Designing a nanobody against a Haliscomenobacter DUF433 protein

A tryptophan on a short helix, flanked by loops carrying both greasy and charged side chains, is the landmark of this site on a DUF433 domain-containing protein from Haliscomenobacter sp. All structures and binding effects here are model predictions, and experiments might show otherwise.

The target sequence: MLFIALSNNFMDLNKTAMTALQKVEALLSEFTPGERAMLIQKVADGDAQAFLGIEKTLGVCGGSACIIPTRIPVWSLVASKKLGFNDAELLENYPTLRQQDLDNAWNYYLIYQKEIESKMLQNNEA

The starting nanobody: QVQLVESGGGLVQAEGSLRLSCLVSGDIDNVFAQGWYRQAPGKQREFVARIYGKTRTEYADSVRGRFTISKDNSKKTLYLQMGSLQPEDTAVYYCRLDLDEPYWGQGTQVTVSS

Modelled complex:
Amino acid sequence: MLFIALSNNFMDLNKTAMTALQKVEALLSEFTPGERAMLIQKVADGDAQAFLGIEKTLGVCGGSACIIPTRIPVWSLVASKKLGFNDAELLENYPTLRQQDLDNAWNYYLIYQKEIESKMLQNNEA
Amino acid sequence: QVQLVESGGGLVQAEGSLRLSCLVSGDIDNVFAQGWYRQAPGKQREFVARIYGKTRTEYADSVRGRFTISKDNSKKTLYLQMGSLQPEDTAVYYCRLDLDEPYWGQGTQVTVSS
């Protein structure tokens, strides 16, 4: 439920093409409570793939979620987005990144918003 | 490891100008922001200016229009051009680099006399 709800908000911001996520959303009202519990468990078991390329490693980025193999924290990319940088500007500023790295960062933020916003706040405190 | 060394501070008359430099040593490929802060005697350290990415800048209201932040990535150097200096600009000026975490220089003294 949580991942699907966050992904639905993300899809509203980009495009309306029919995706696998939109097909699942259309079927959610037909699920029994037991089927929803099983779906949540299956999604939770599979979430590691949704964050391929992002790791939290002690001694790297202060333990913050970073795009591997770089040392670019997800919080810094999100902070830049909030300052008004678009994806093209970010790729220009960070030549080691690819668009998929940004997409992974945005998906991570959708799920772990409080973690990332806490890191942004810590950086602003001088 | 990253080290920051400020230079260019000194004594200057009111309405004068100075240019501060901050030489960065180490790996800086992934810089989020670079900036200048200052601390006057008996006061808390305060924000002066910051640059994000290639060209996006931000200034404290007290210095807007008088100070200009810039950088030269090929020289790994951050600059602060300070013009129309006033006695209240007297402070130790610190370079800050935001990578995966913040890094600070040791500071350079700027003294503006009447």

Residues are numbered sequentially along each chain, without an antibody numbering scheme. Every substitution is in the binder, and each trial is compared with the parent sequence, meaning the best design so far.

1. Does Y52V raise predicted binding? It does, and it is kept. In CDR2, valine rests against the target's Leu83 and Phe85 just as tyrosine does, so a small hydrophobic side chain can serve this greasy patch. Meanwhile the binder's Asn30 gains packing on target Tyr94 and a hydrogen bond to Thr96. The benefit may come from that adjustment more than from valine itself.

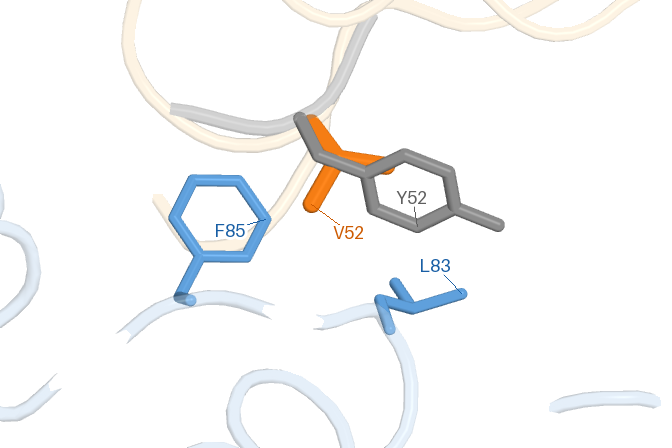
Y52V beside target Leu83 and Phe85, with the old side chain in gray, the new one in orange and target residues in blue. Dashes in these pictures mark polar contacts in a single prediction; the discussion ignores those that don't recur across predictions.

2. Does pairing D29V with D98Q improve binding, or is it a liability? It improves predicted binding, and both substitutions join the parent sequence. CDR1 position 29 has no steady contact either way, while CDR3 position 98 trades a hydrogen bond to target Asn123 for packing on Trp75. A longer, uncharged side chain plausibly suits the indole ring, though neither substitution is tested alone. The binder's Arg50 gains a salt bridge to target Glu125 and its Glu101 a hydrogen bond to the Gly62 backbone, while its Tyr37 and Arg96 lose contacts with the target's tail.

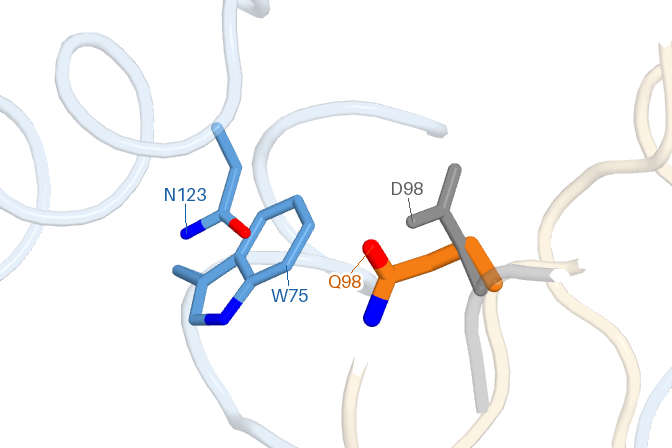
D98Q with target Trp75 and Asn123.

3. Do N30W, R50N and R56L together disrupt association with the target? Yes, severely in the model, which finds no reliable binding arrangement. In the parent sequence, Asn30 fits against target Ile72, Tyr94 and Thr96, Arg50 pairs with Glu125, and CDR2's Arg56 lies on Leu83 and Phe85 while hydrogen-bonding to the Leu83 backbone. Tryptophan may be too bulky, and leucine's side chain cannot hydrogen-bond, but the blame cannot be divided.

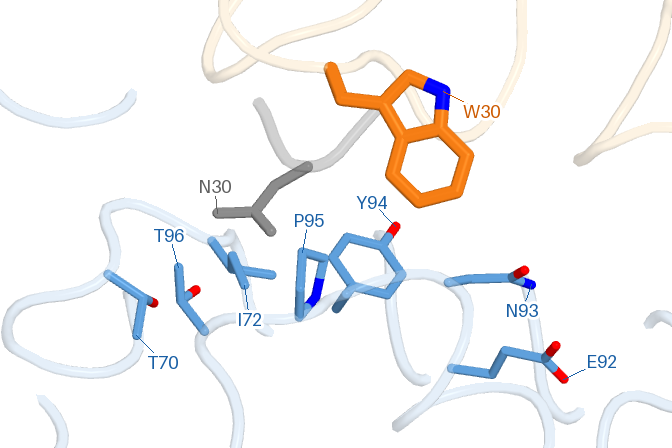
N30W, laid onto the parent's pose, with target Ile72, Tyr94 and Thr96.

4. Is V29P predicted to strengthen or weaken binding? It is predicted to weaken it greatly. Neither residue touches the target steadily, so contacts do not explain the loss. Proline restricts the backbone and might misshape CDR1 right beside the binder's Asn30.

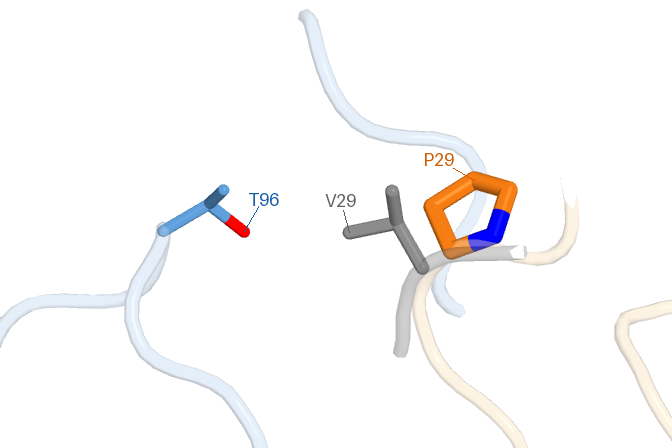
V29P near target Thr96.

5. Is the G53S variant a stronger binder? No, it is predicted to be far weaker, and it cannot be placed on the target with confidence. Gly53 in CDR2 only grazes target Phe85 and Asn93. Since even serine is costly, the loop may depend on glycine's small size or its unusual backbone freedom.

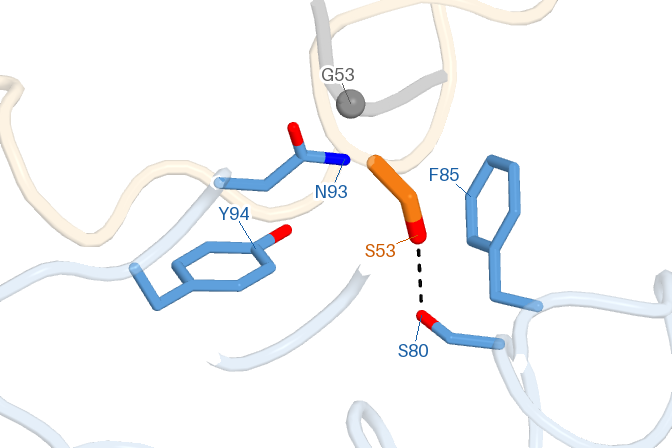
G53S with target Ser80, Phe85, Asn93 and Tyr94.

6. Say whether D100N raises binding. It doesn't; predicted binding drops sharply, and no dependable complex emerges. Asp100 in CDR3 packs on target Cys61 and forms a salt bridge with Arg71. Asparagine has nearly the same shape but no charge, which suggests that the ion pair is an important anchor.

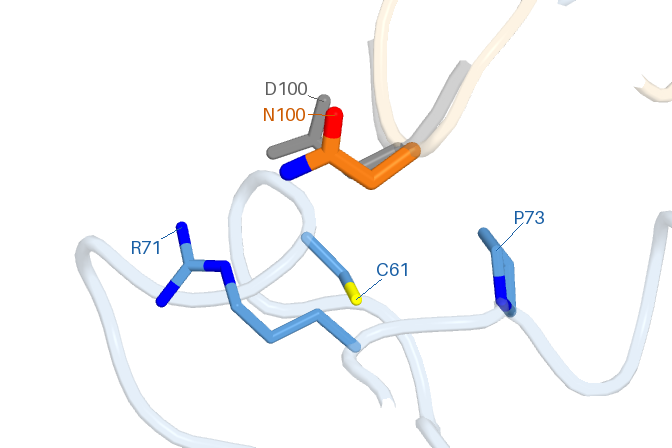
D100N with target Cys61, Arg71 and Pro73.

7. Does combining F32H, G53F and Q98F improve binding, or is it a liability? It is a large predicted liability. Phe32 in CDR1 covers target Trp75, Ser76, Ala79, Ser80 and Glu125, whereas histidine keeps only the serines, hydrogen-bonding to Ser80. Phe98 merely brushes Trp75 and Asn123. Phe53 packs widely on target Ser80, Phe85, Leu90, Asn93 and Tyr94, but the binder's Lys54 loses its backbone hydrogen bond to Asn93. The new packing apparently cannot repay what is given up, including the cover on Trp75.

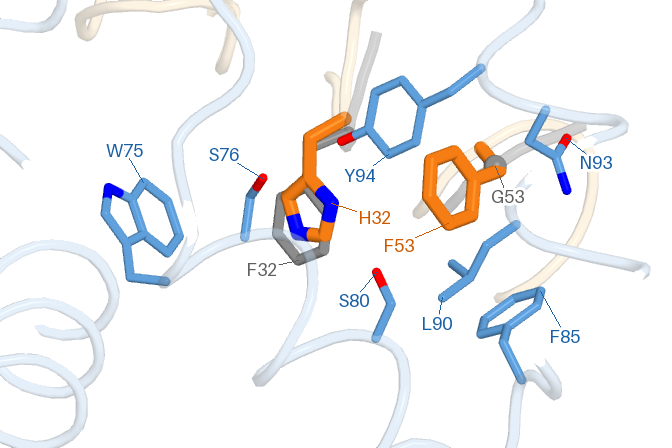
F32H and G53F with target Trp75, Ser76, Ser80, Phe85 and Tyr94.

8. Do N30A, R50K and G53N disrupt association? Yes, predicted association is badly disrupted. Ala30 retains target Ile72 but loses Tyr94 and the hydrogen bond to Thr96, and Lys50 makes no bridge to Glu125. Asn53 adds hydrogen bonds to target Ser80, Asn93 and Tyr94, yet the binder's Phe32 slips off Ser80 and Glu125, and its Val52 off Phe85. Filling position 53 may displace its neighbors, although the loss of Asn30 could matter as much.

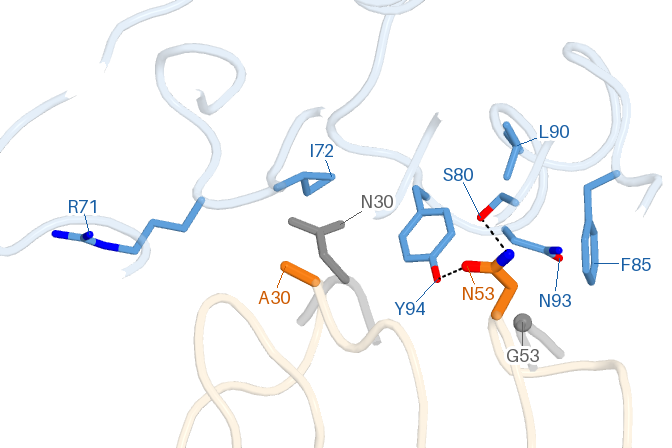
N30A and G53N with target Ile72, Ser80, Phe85, Asn93 and Tyr94.

9. Is the variant with N30S, F32L and R50I predicted to strengthen or weaken binding? It is predicted to weaken it greatly, leaving the binder without a convincing position. Serine is shorter than the asparagine that reaches target Thr96, leucine lacks the flat ring that covers the Trp75 helix, and isoleucine cannot pair with Glu125. Any of these could contribute.

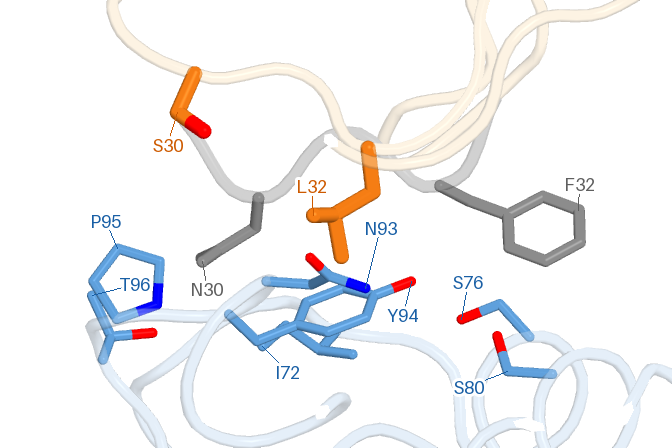
F32L and N30S, laid onto the parent's pose, with target Ile72, Ser76, Ser80 and Thr96.

10. Is the variant with N30S, R50L and E101Q a stronger binder? No, it is expected to be much weaker, with no trustworthy pose. The parent's Glu101, in CDR3, packs on target Cys61 and hydrogen-bonds to the Gly62 backbone, a bond that neutral glutamine might make less well. This variant retains Phe32, so that ring alone seems unable to hold the interface when positions 30, 50 and 101 all change.

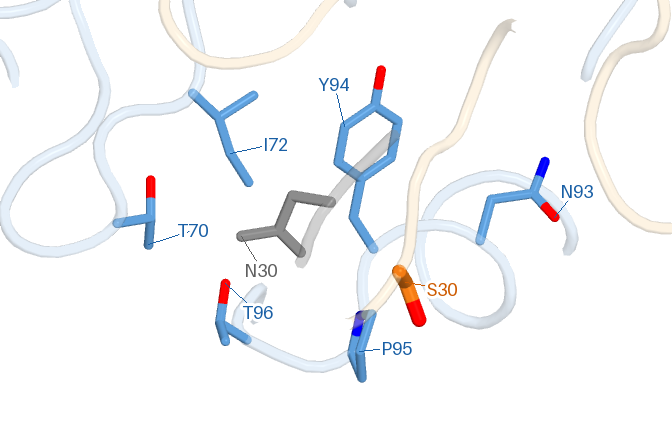
N30S, laid onto the parent's pose, with target Ile72, Tyr94 and Thr96.

11. Say whether K54R with P102R raises binding. It doesn't; predicted binding falls steeply and the placement becomes uncertain. Lys54 in CDR2 lies against target Glu92, with its backbone hydrogen-bonded to Asn93, while Pro102 in CDR3 has no steady contact. Arginine preserves the charge at 54, so its broader tip may fit poorly, or removing the proline may loosen CDR3.

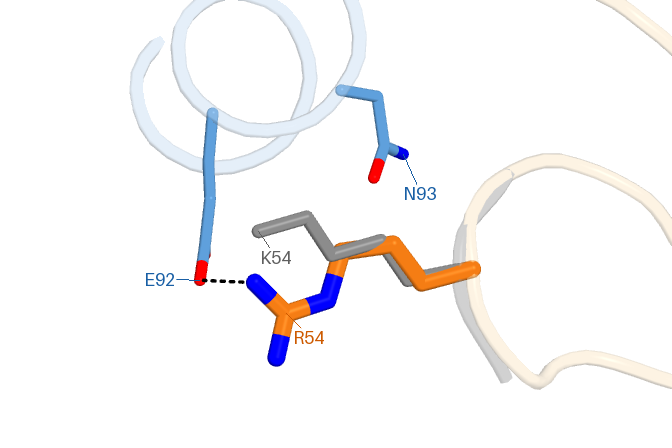
K54R with target Glu92 and Asn93.

12. Does G53F with D100F improve binding, or is it a liability? It is a predicted liability, though a moderate one. Phe100 gives up the salt bridge to target Arg71 and packs on Cys61 and Pro73. Phe53 again fills the space around target Phe85 and Tyr94, while the binder loses its Asn30 bond to Thr96, its Phe32 contact with Ala79 and its Lys54 backbone bond to Asn93. Added packing may soften these losses, since D100N alone fares worse.

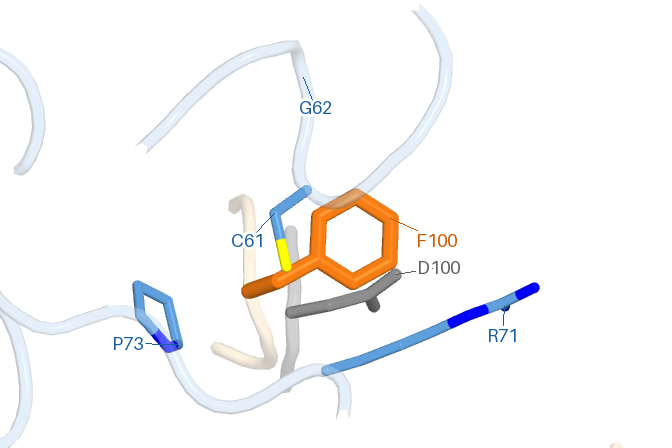
D100F with target Cys61, Gly62, Arg71 and Pro73.

13. Do R50K, V52Y and L99K disrupt association? No, predicted association is promoted, and all three enter the parent sequence. Lys50 gives up the bridge to target Glu125, the restored Tyr52 packs on Leu83 and Phe85 as valine does, and CDR3 position 99 still only skims Pro73. The binder also loses its Lys54 backbone bond to Asn93 and its Asp100 packing on Cys61. These contacts do not explain the gain, but they suggest that the Glu125 bridge is dispensable and that the preference at 52 depends on context.

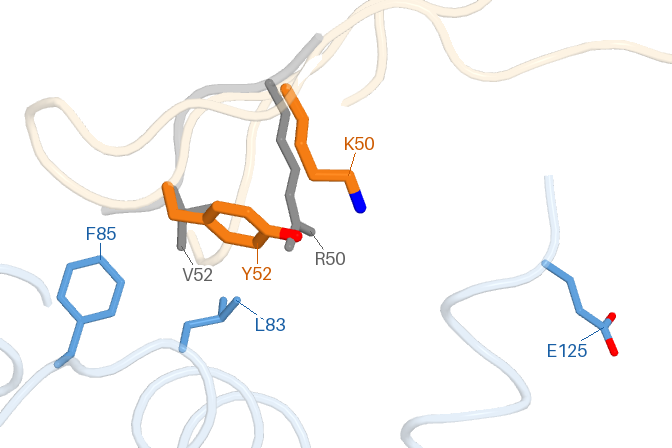
V52Y and R50K with target Leu83, Phe85 and Glu125.

14. Is the variant with Y52W and R56S predicted to strengthen or weaken binding? It is predicted to weaken it greatly, and no credible complex is found. Both parent residues cover target Leu83 and Phe85. Tryptophan may crowd this patch, while serine is probably too short to replace arginine's packing or its hydrogen bond to the Leu83 backbone.

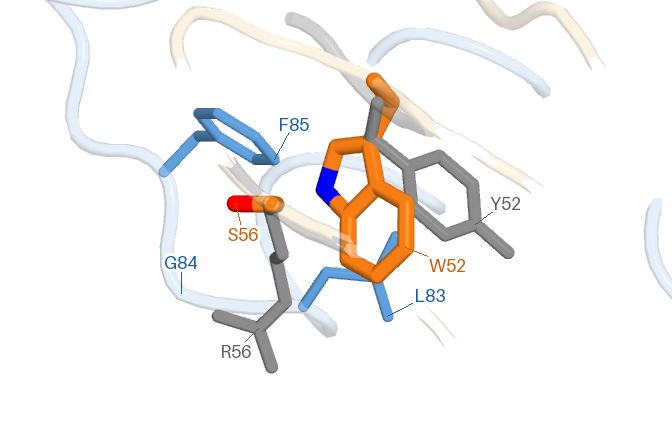
Y52W and R56S, laid onto the parent's pose, with target Leu83, Gly84 and Phe85.

15. Is the F32I variant a stronger binder? No, it is modelled as far weaker, with no well-defined pose. This trial isolates the ring that spans target Trp75, Ser76, Ala79 and Ser80. Hydrophobicity alone appears insufficient: together with the histidine and leucine variants, the result points to a need for a broad, flat, nonpolar face.

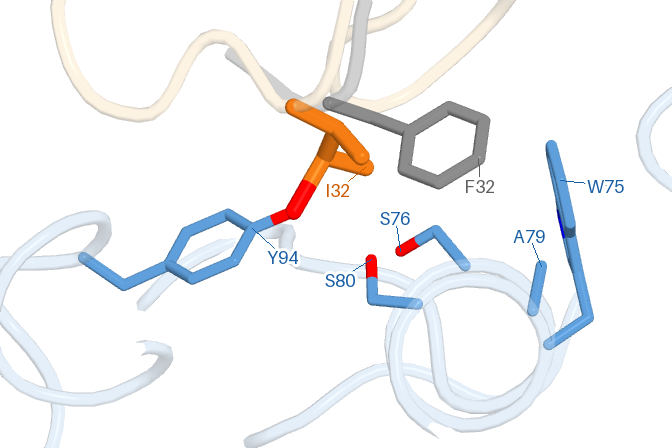
F32I with target Trp75, Ser76, Ala79 and Ser80.

16. Say whether R56F raises binding. It doesn't; predicted binding is much lower and the model cannot settle on a placement. Phenylalanine might seem suited to target Leu83 and Phe85, but arginine both packs there and donates a hydrogen bond to the Leu83 backbone. That combination is probably what leucine, serine and phenylalanine all lack.

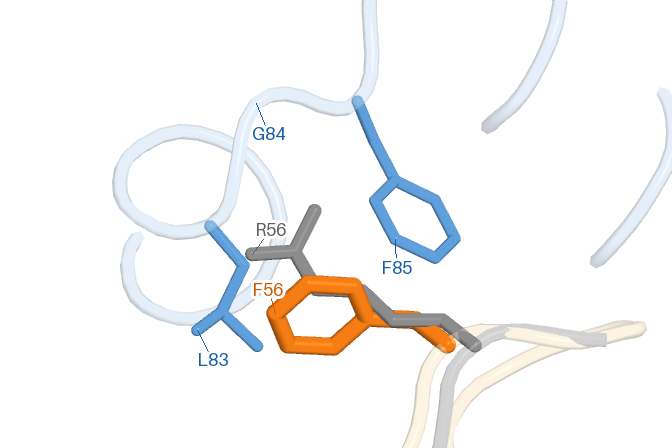
R56F with target Leu83, Gly84 and Phe85.

17. Does combining I28V, Q98D and E101R improve binding, or is it a liability? It is a moderate predicted liability. CDR1 position 28 has no steady contact either way. Asp98 leaves target Trp75 and only brushes Asn123, and Arg101 loses the packing on Cys61, perhaps repelled by nearby Arg71. The binder's Arg96 regains backbone hydrogen bonds to the target's tail and its Asp100 returns to Cys61, seemingly without making up the difference.

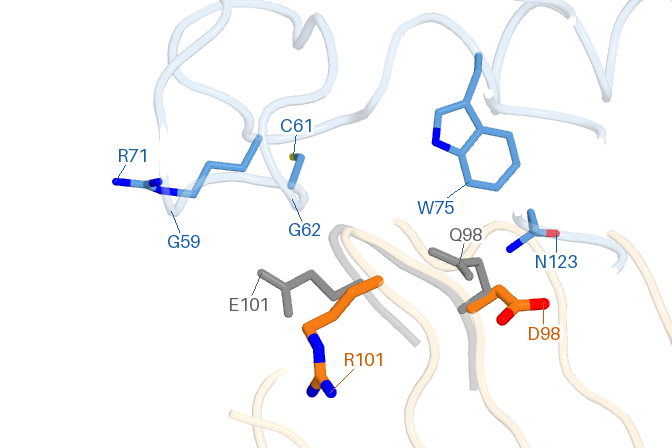
Q98D and E101R with target Cys61, Arg71, Trp75 and Asn123.

The best design comes from trial 13 and differs from the start by D29V, R50K, D98Q and L99K. It is predicted to bind far better than the starting nanobody, with a confidently modelled interface in which Val29 also packs on target Pro95.

The final sequence: QVQLVESGGGLVQAEGSLRLSCLVSGDIVNVFAQGWYRQAPGKQREFVAKIYGKTRTEYADSVRGRFTISKDNSKKTLYLQMGSLQPEDTAVYYCRLQKDEPYWGQGTQVTVSS

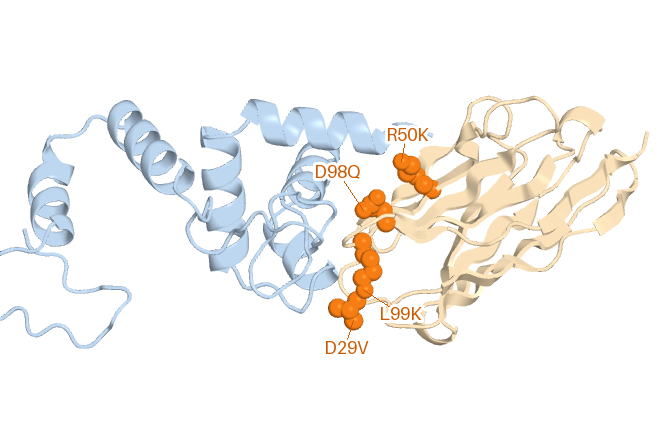
The final complex, with the target in pale blue, the binder in pale orange and side chains that differ from the start as orange spheres.

The predictions favor a binder with phenylalanine at 32 across the target's Trp75 helix, aspartate at 100 against Arg71, and arginine at 56 to pack on Leu83 and Phe85 while bonding to the backbone. They also favor glycine at 53, and tyrosine or valine at 52 on the same greasy patch. With less certainty, because these positions change only in combination, they favor Asn30 against target Ile72, Tyr94 and Thr96, Lys54 against Glu92, Gln98 on Trp75 and Glu101 on Cys61.

They argue against proline at 29, any tested side chain at 53, an aliphatic residue at 32, and removing the charge at 100 or the hydrogen-bond donor at 56. Contacts with the target's tail appear expendable, and extra contacts elsewhere bring no predicted advantage when the established anchors give way.